Nanobody design against an archaeal ArsR family regulator

The target was an ArsR family transcriptional regulator from Candidatus Bathyarchaeota archaeon.

Target sequence: MLKILFGDNALTKILDFFLENRFWDYTKTDVAREAEVSRVQLYRVWPILEKLRIVKPSRKIGATVLYKANTESPIFKKLSELALEIASKAHEETIKEEEKVAVPVEA

Starting nanobody, numbered sequentially along the chain: QVQLQESGGGLVQAGGSLRLSCAASGSIFIILETGWYRQAPGKQRELVAAINSRGRSKYANSVKGRFTISRDNAANTVYLQMNSLKPEDTAVYYCNVDAYGRGKDDYEYWGQGTQVTVSS

Here is the predicted structure of the unmutated complex.
Amino acid sequence: MLKILFGDNALTKILDFFLENRFWDYTKTDVAREAEVSRVQLYRVWPILEKLRIVKPSRKIGATVLYKANTESPIFKKLSELALEIASKAHEETIKEEEKVAVPVEA
Amino acid sequence: QVQLQESGGGLVQAGGSLRLSCAASGSIFIILETGWYRQAPGKQRELVAAINSRGRSKYANSVKGRFTISRDNAANTVYLQMNSLKPEDTAVYYCNVDAYGRGKDDYEYWGQGTQVTVSS
Repeated sequence: MLKILFGDNALTKILDFFLENRFWDYTKTDVAREAEVSRVQLYRVWPILEKLRIVKPSRKIGATVLYKANTESPIFKKLSELALEIASKAHEETIKEEEKVAVPVEA
Repeated sequence: QVQLQESGGGLVQAGGSLRLSCAASGSIFIILETGWYRQAPGKQRELVAAINSRGRSKYANSVKGRFTISRDNAANTVYLQMNSLKPEDTAVYYCNVDAYGRGKDDYEYWGQGTQVTVSS
């Protein structure tokens, strides 16, 4: 969703992951695996996700902290709204392209 | 105007099985995630299973190996197969859907709940 506008990179992969996976919490290792980013890339972008409160700690198992989408965050809410608008606009453009296939041929 | 229709609850003896269904209909654009929660009397609602848009599922430790969540994308329906049921599984089970609707609204939808009662 966000990758349509901002490109397919580590940040957008992780953001789209949390927009699509709101119910459970995850370790950073789980996030990297499921969002298909390297651990190095995840660790580079993770501090900003915490700083902007897009993700939040949920619980701790031993030394490992699990994180969850922070759906109450104003920034997260606006990202969700933007993702919806992007997906909706891309869908509209697909429909318009299908209608243009029937453009009349002039003699 | 998304509607959720839960079904499949009931009374069953310990060791038995039930299959819950959660069918979503209406003005749905995209379903992001579907989860099953349960709430026993006097207890907090807890997430027992969820399945995301990519078909990946996760389970609470208390139900792993006994419950299976699955999805029929064509029917916008999510199932919870509950095997080897125990009296402690007795609860009202709620379907929760996180979806985008066609009106550009961000939707979180809850079903009305279906009672599951497991007798000794």

All structures and effects on binding described here, however believable, were computed and not measured.

The first mutant combined N52I and R56P in the nanobody's CDR2. Asn52 had hydrogen-bonded to target Asn21, and Arg56 had formed a salt bridge with target Glu34. The calculation strongly disfavored the pair, and the starting sequence remained the working design. No reliable complex emerged. Neither new side chain could supply those polar interactions, and proline may also have strained the loop.

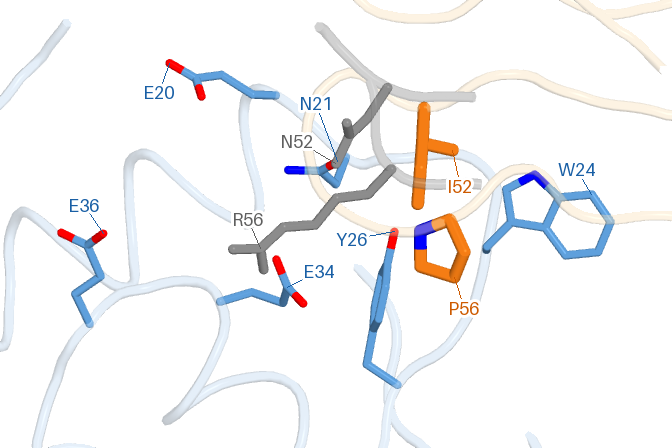
N52I and R56P near target Asn21 and Glu34, with old side chains in gray, new ones in orange and target residues in blue. The close-ups each come from a single predicted structure, whose polar contacts are dashed; the text follows the consensus of the predictions, so the two can differ.

R54H replaced a CDR2 arginine that only grazed target Glu34. The calculation had no real preference, and the edit was not kept. His54 made a hydrogen bond to target Glu20, apparently an even trade for arginine's charge beside this acidic patch.

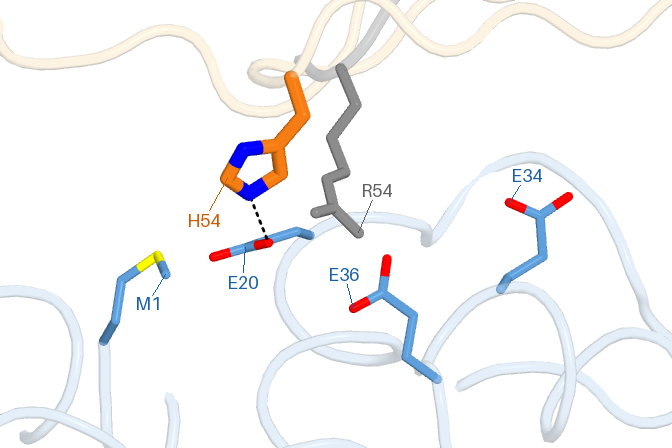
R54H with target Glu20, Glu34 and Glu36.

N52Y changed only Asn52, the hydrogen-bond partner of target Asn21. This mutant was heavily disfavored and could not be placed on the target with any certainty. The position probably suited a compact amide much better than a large ring, even one carrying a hydroxyl.

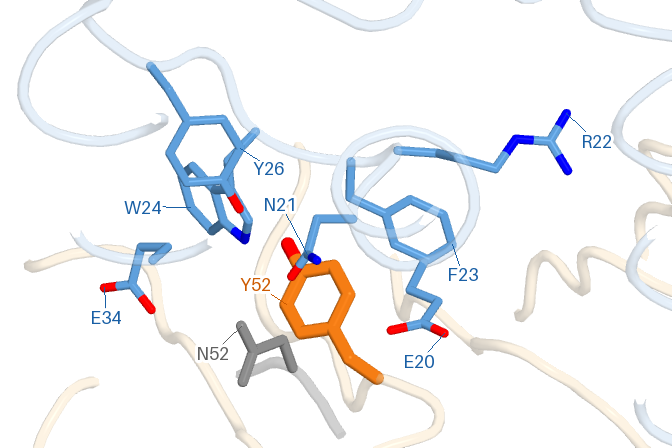
N52Y with target Asn21 and its neighbors Glu20, Phe23 and Trp24.

S53A removed a CDR2 hydroxyl that lay just within reach of target Glu20. It was neither favored nor disfavored, and Ser53 stayed. Alanine made no lasting contact, which suggested that the serine contributed little in this pose.

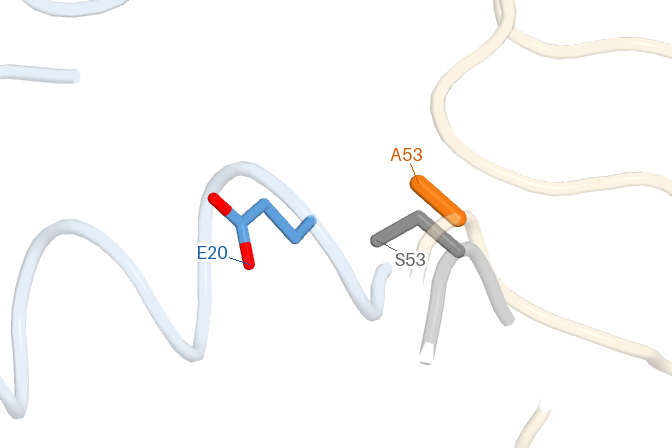
S53A beside target Glu20.

A50F and N52L came together in CDR2, where Ala50 rested against target Phe23 and Trp24 and Asn52 bonded to target Asn21. The calculation disfavored them by a wide margin and gave no dependable pose. Losing Asn52 was a plausible cause, given the tyrosine mutant, but the phenylalanine's share could not be separated.

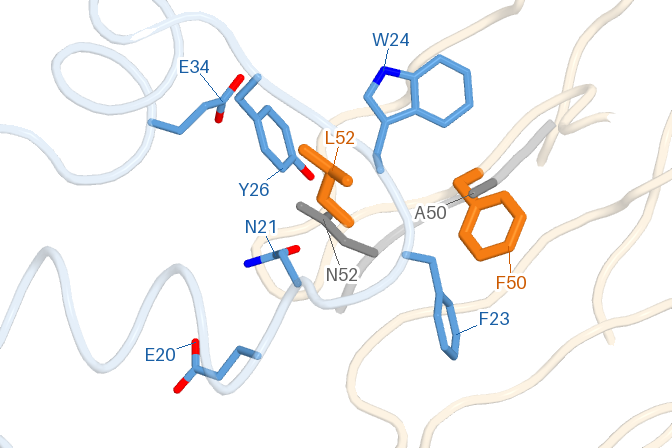
A50F and N52L with target Asn21, Phe23 and Trp24.

S53E and K58E made CDR2 more acidic. Ser53 had brushed target Glu20, and Lys58 had lain against target Trp24. The mutant was strongly disfavored, with its placement left uncertain. Repulsion was a reasonable explanation, since the target presented Glu20, Asp25, Asp30 and Glu34 on this side, although neither edit was tested alone.

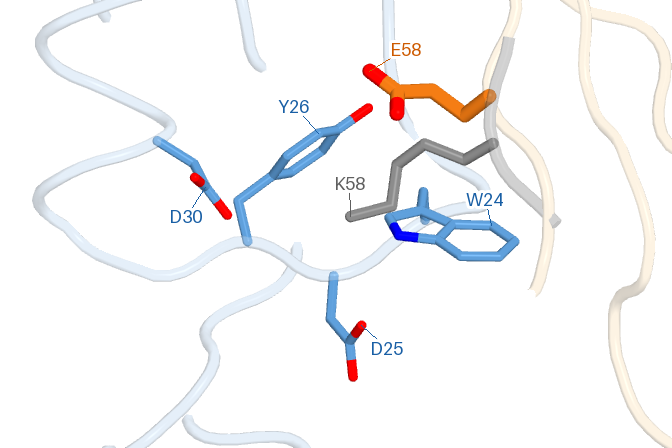
K58E with target Trp24, Asp25, Tyr26 and Asp30.

A50E was paired with G101Q in CDR3. Ala50 had sat against target Phe23 and Trp24, while Gly101 had skimmed target Leu84. The calculation disfavored the combination, and no trustworthy pose was found. Burying a carboxylate against aromatic rings is usually costly, making Glu50 the likelier problem.

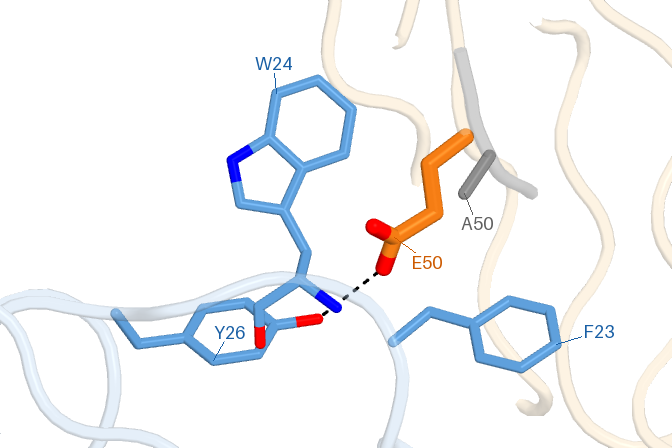
A50E with target Phe23, Trp24 and Tyr26.

R56Y exchanged the CDR2 arginine that paired with target Glu34 for an uncharged ring. The edit was disfavored, and the complex became too uncertain to read. Loss of the salt bridge may have contributed.

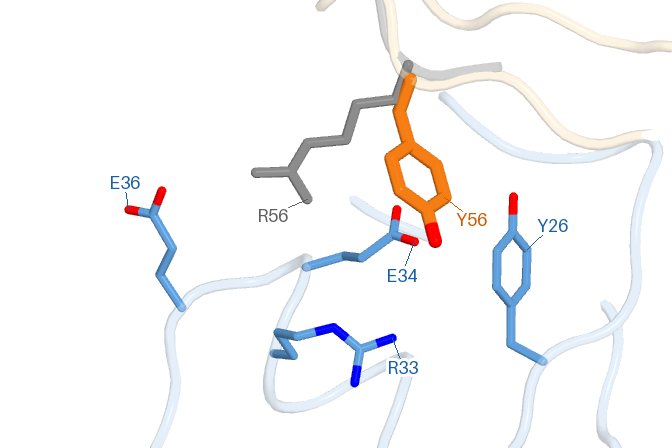
R56Y laid onto the earlier design's pose, with target Tyr26, Arg33, Glu34 and Glu36.

The next mutant repeated R56Y, at the partner of target Glu34, and added G35L at a CDR1 glycine that scarcely reached target Phe23. It came out level with the working design and was not adopted. Leu35 settled against Phe23 and Tyr56 against Glu34. Binder Arg54 also gained a hydrogen bond to the Glu34 backbone, and binder Tyr100 reached target Ala87. The leucine seemed to offset the cost of R56Y, so the salt bridge was not indispensable.

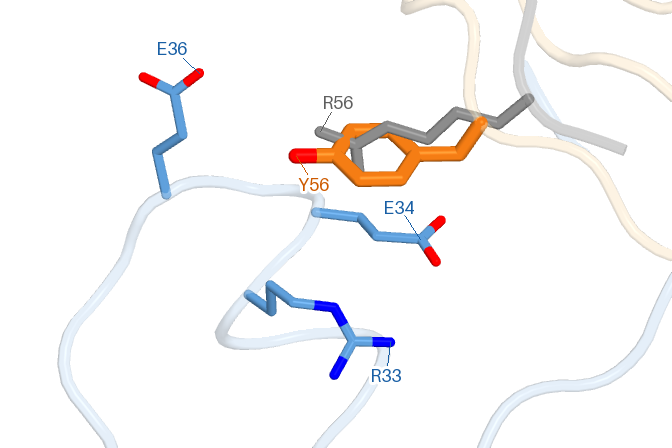
R56Y with target Arg33, Glu34 and Glu36.

D105R reversed the charge of a CDR3 residue with no persistent target contact. The calculation favored it, and it entered the working design. Arg105 made no stable contact either, although binder Lys58 gained a hydrogen bond from its backbone to target Trp24. The contacts did not readily explain the gain. A better charge match with an acidic target surface was one possibility.

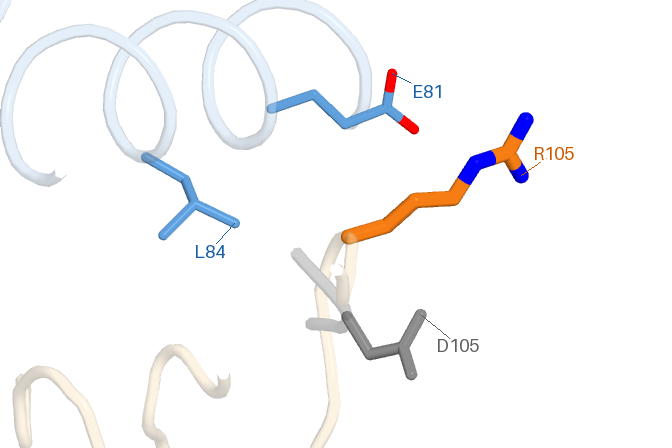
D105R with target Glu81 and Leu84, the old binder laid onto the new pose.

E33L in CDR1 was combined with D98Y in CDR3. Glu33 had touched target Asn21 and Phe23 and hydrogen-bonded to the backbone of Arg22 and Phe23. Asp98 had touched those last two residues and formed a salt bridge with Arg22. The pair was sharply disfavored. Leu33 lay against target Glu20, Arg22 and Phe23, and Tyr98 against Arg22, but the polar bonds were gone. Binder Tyr107 reached target Leu84, while binder Asn96 lost Phe23 and Phe29 lost Ser88. Leaving the target loop's backbone without its glutamate partner was a likely cost, though the tyrosine may have added to it.

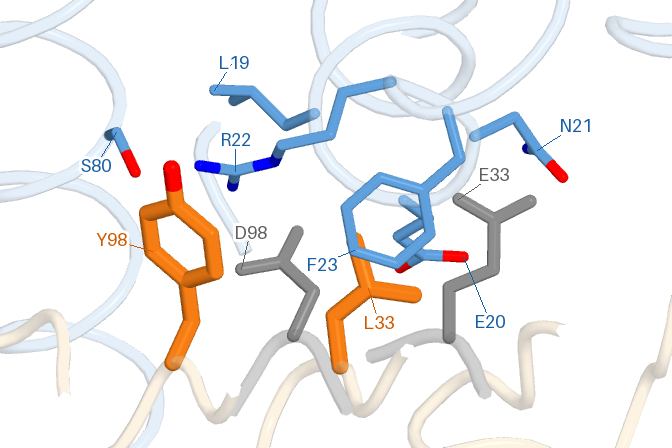
E33L and D98Y with target Glu20, Asn21, Arg22 and Phe23.

G35L was then tried alone on the working design, replacing the glycine at the fringe of target Phe23. The calculation was indifferent, and the glycine was retained. Leu35 met Phe23, but the pose shifted. Binder Ser53 took over from Asn52 in bonding to target Asn21, Asn52 moved against target Trp24, and framework Leu47 and the Lys58 backbone lost their holds on that tryptophan. The gains and losses apparently cancelled.

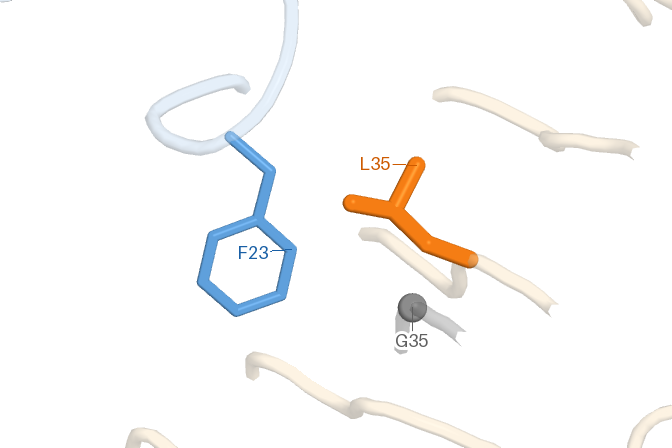
G35L beside target Phe23.

A50Y was paired with G101Q. In the working design, Ala50 touched target Phe23 and Gly101 was marginally near target Leu84. This mutant was no more or less favored and was set aside. Tyr50 contacted target Phe23 and Trp24 and hydrogen-bonded to Tyr26, while Gln101 stayed peripheral. Binder Leu47 lost Phe23, and Ser53 again replaced Asn52 as the partner of target Asn21. Position 50 could evidently hold a ring, which pointed toward N52L and A50E as the main liabilities in their earlier pairs.

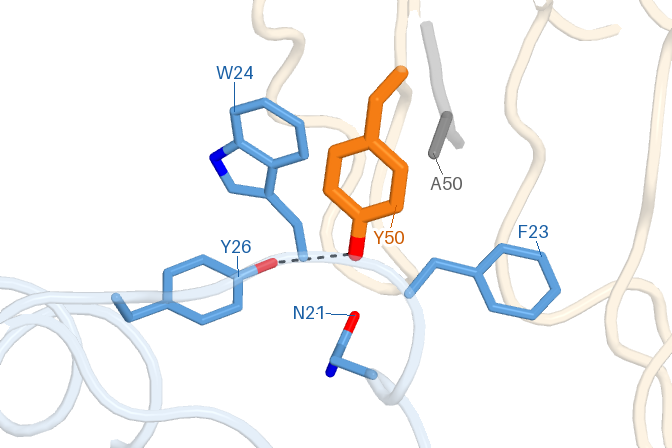
A50Y with target Asn21, Phe23, Trp24 and Tyr26.

L32S shortened a CDR1 leucine that lightly touched target Met1, Leu19, Glu20 and Arg22. The calculation disfavored it. Ser32 only grazed target Leu84, and the nanobody shifted. Binder Tyr37 reached target Phe23, but Glu33 lost its bond to the Phe23 backbone, Arg56 lost packing with Glu34, and Phe29 left Ser88. Despite its light contacts, the leucine probably helped to seat CDR1.

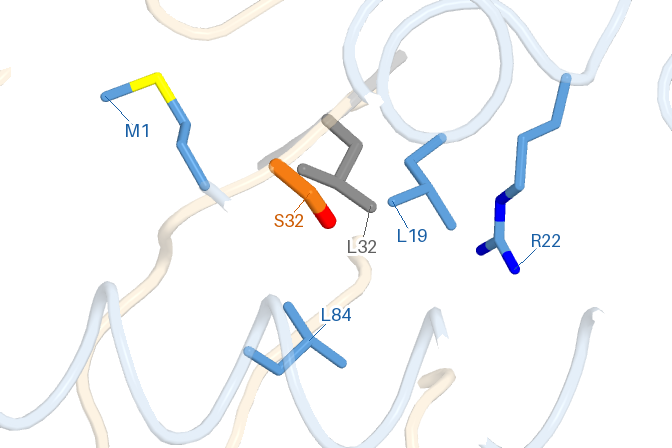
L32S with target Met1, Leu19, Arg22 and Leu84.

Y100W and E108N both changed CDR3. Tyr100 had rested on target Met1 and Leu84, whereas Glu108 had no regular partner. The mutant was favored and became the working design. Trp100 kept those contacts, extended to target Ala83 and Ala87, and hydrogen-bonded to Ser80, while Asn108 just reached Phe23. Binder Lys104 now lay on target Leu84 and formed a salt bridge with Glu85, and binder Asp106 bonded to Ser80. The larger ring plausibly covered the hydrophobic helix face better, but removing the charge at 108 may also have helped.

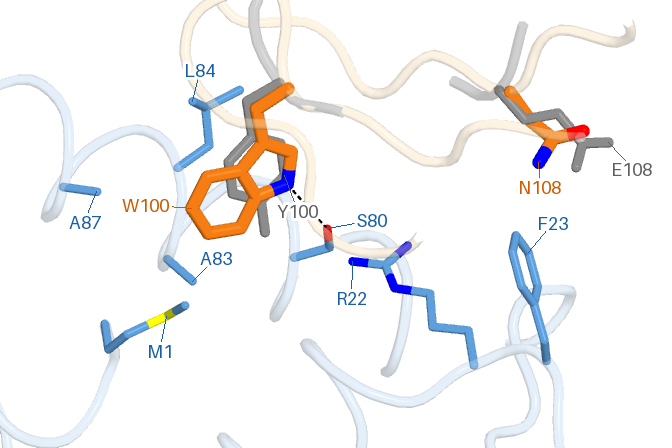
Y100W and E108N with target Met1, Phe23, Ser80, Ala83, Leu84 and Ala87.

L32P was combined with K104N. Leu32 had been in glancing contact with target Leu19, Glu20 and Arg22, and Lys104 had lain along target Leu84 and paired with Glu85. The calculation strongly disfavored this mutant. Pro32 pressed against Glu20, Asn104 made no consistent contact, and binder Trp100 lost target Met1, Ser80 and Ala87. The short, neutral asparagine probably loosened CDR3 from the helix, and proline may have distorted CDR1.

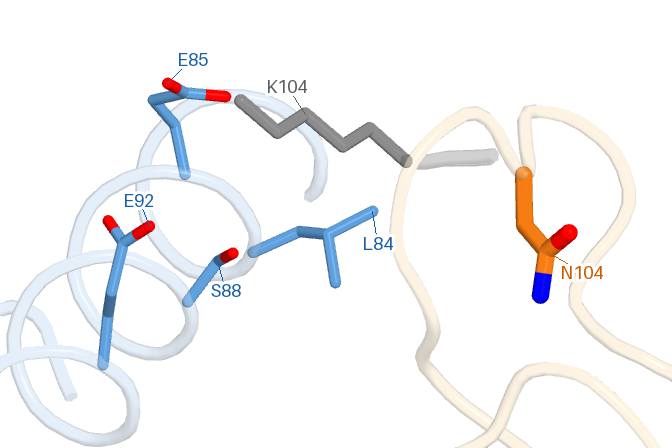
K104N with target Leu84, Glu85, Ser88 and Glu92.

D98L and D106E altered the CDR3 aspartates near target Arg22. By this stage Asp98 touched only target Phe23, while Asp106 held the salt bridge to Arg22 and a hydrogen bond to target Ser80. Both edits were carried forward, as the calculation favored the pair. Leu98 nestled against Arg22 and Phe23, and Glu106 preserved both polar interactions, although binder Trp100 lost its bond to Ser80. With position 106 answering the arginine's charge, a nonpolar residue at 98 likely suited the neighboring ring better. The edits were not tested separately.

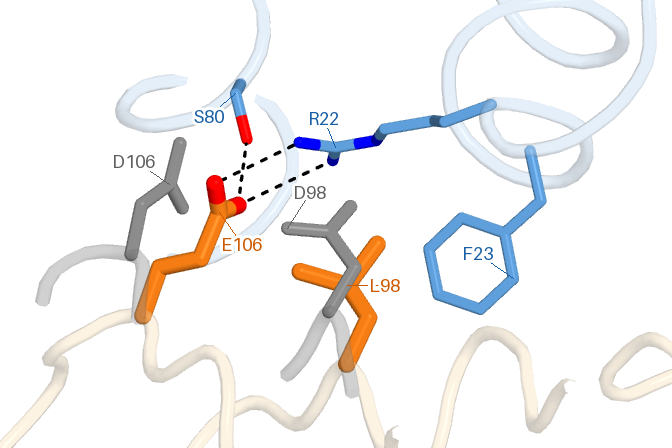
D106E and D98L with target Arg22, Phe23 and Ser80.

G26M, at a CDR1 glycine with no sustained target contact, accompanied N52H, at the asparagine that touched and bonded to target Asn21. The mutant was heavily disfavored and was dropped. Met26 found no partner, and His52 touched Asn21 without the hydrogen bond. Binder Ala50 lost target Phe23, and the Lys58 backbone bond to target Trp24 disappeared. This again suggested a close fit around Asn52, though an effect of Met26 on loop shape could not be excluded.

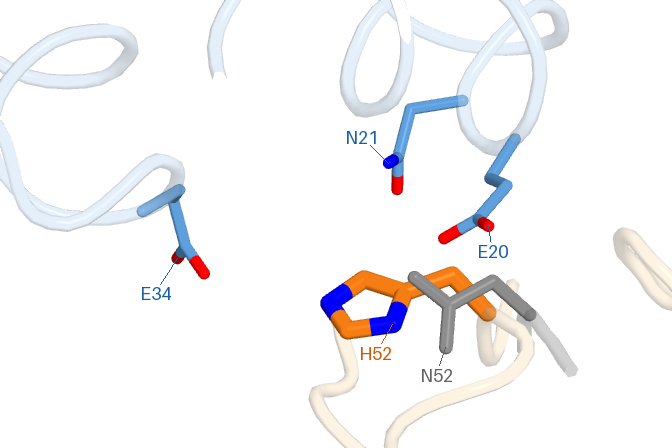
N52H with target Glu20, Asn21 and Glu34.

The best design overall carried D98L, Y100W, D105R, D106E and E108N, all in CDR3. The calculation favored it greatly over the start and modelled its interface with confidence.

Final sequence: QVQLQESGGGLVQAGGSLRLSCAASGSIFIILETGWYRQAPGKQRELVAAINSRGRSKYANSVKGRFTISRDNAANTVYLQMNSLKPEDTAVYYCNVLAWGRGKREYNYWGQGTQVTVSS

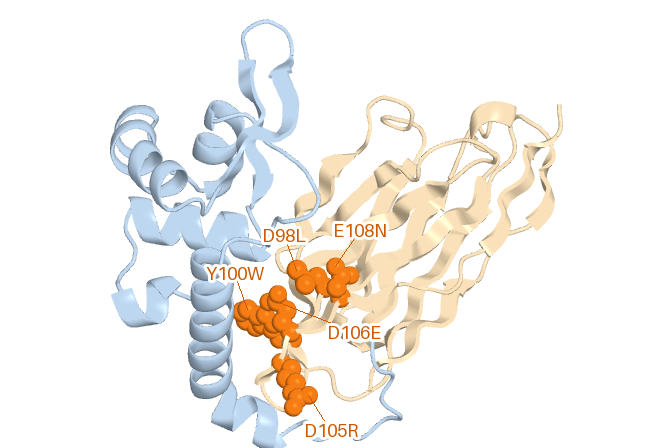
The final complex, with the target in pale blue, the nanobody in pale orange and the side chains that differed from the start as orange spheres.

Overall, the predictions favored a binder that gripped both the target's Asn21 to Tyr26 loop and its helix from Ser80 to His91. The loop called for precise polar partners, with binder Glu33 bonding to its backbone and a compact Asn52 beside Asn21. Its aromatic Phe23 and Trp24 were covered by binder Leu47, Ala50, Lys58, Asn96 and Leu98. The helix suited large aromatic side chains, Phe29 and Trp100, over its Leu84 and Ala87 face, with Leu32 apparently steadying CDR1. The favored design also matched charges, setting binder Arg54 against target Glu20, Arg56 against Glu34 and Glu36, Lys104 against Glu85, and Glu106 against Arg22.

The predictions argued against replacing binder Asn52 or Leu32 and against adding acidic residues to CDR2. Mutants that gave up Glu33 or Lys104 also fared badly, though each carried a second edit. Extra bulk at binder positions 35 and 50 was tolerated, but it displaced existing contacts and brought no net predicted gain.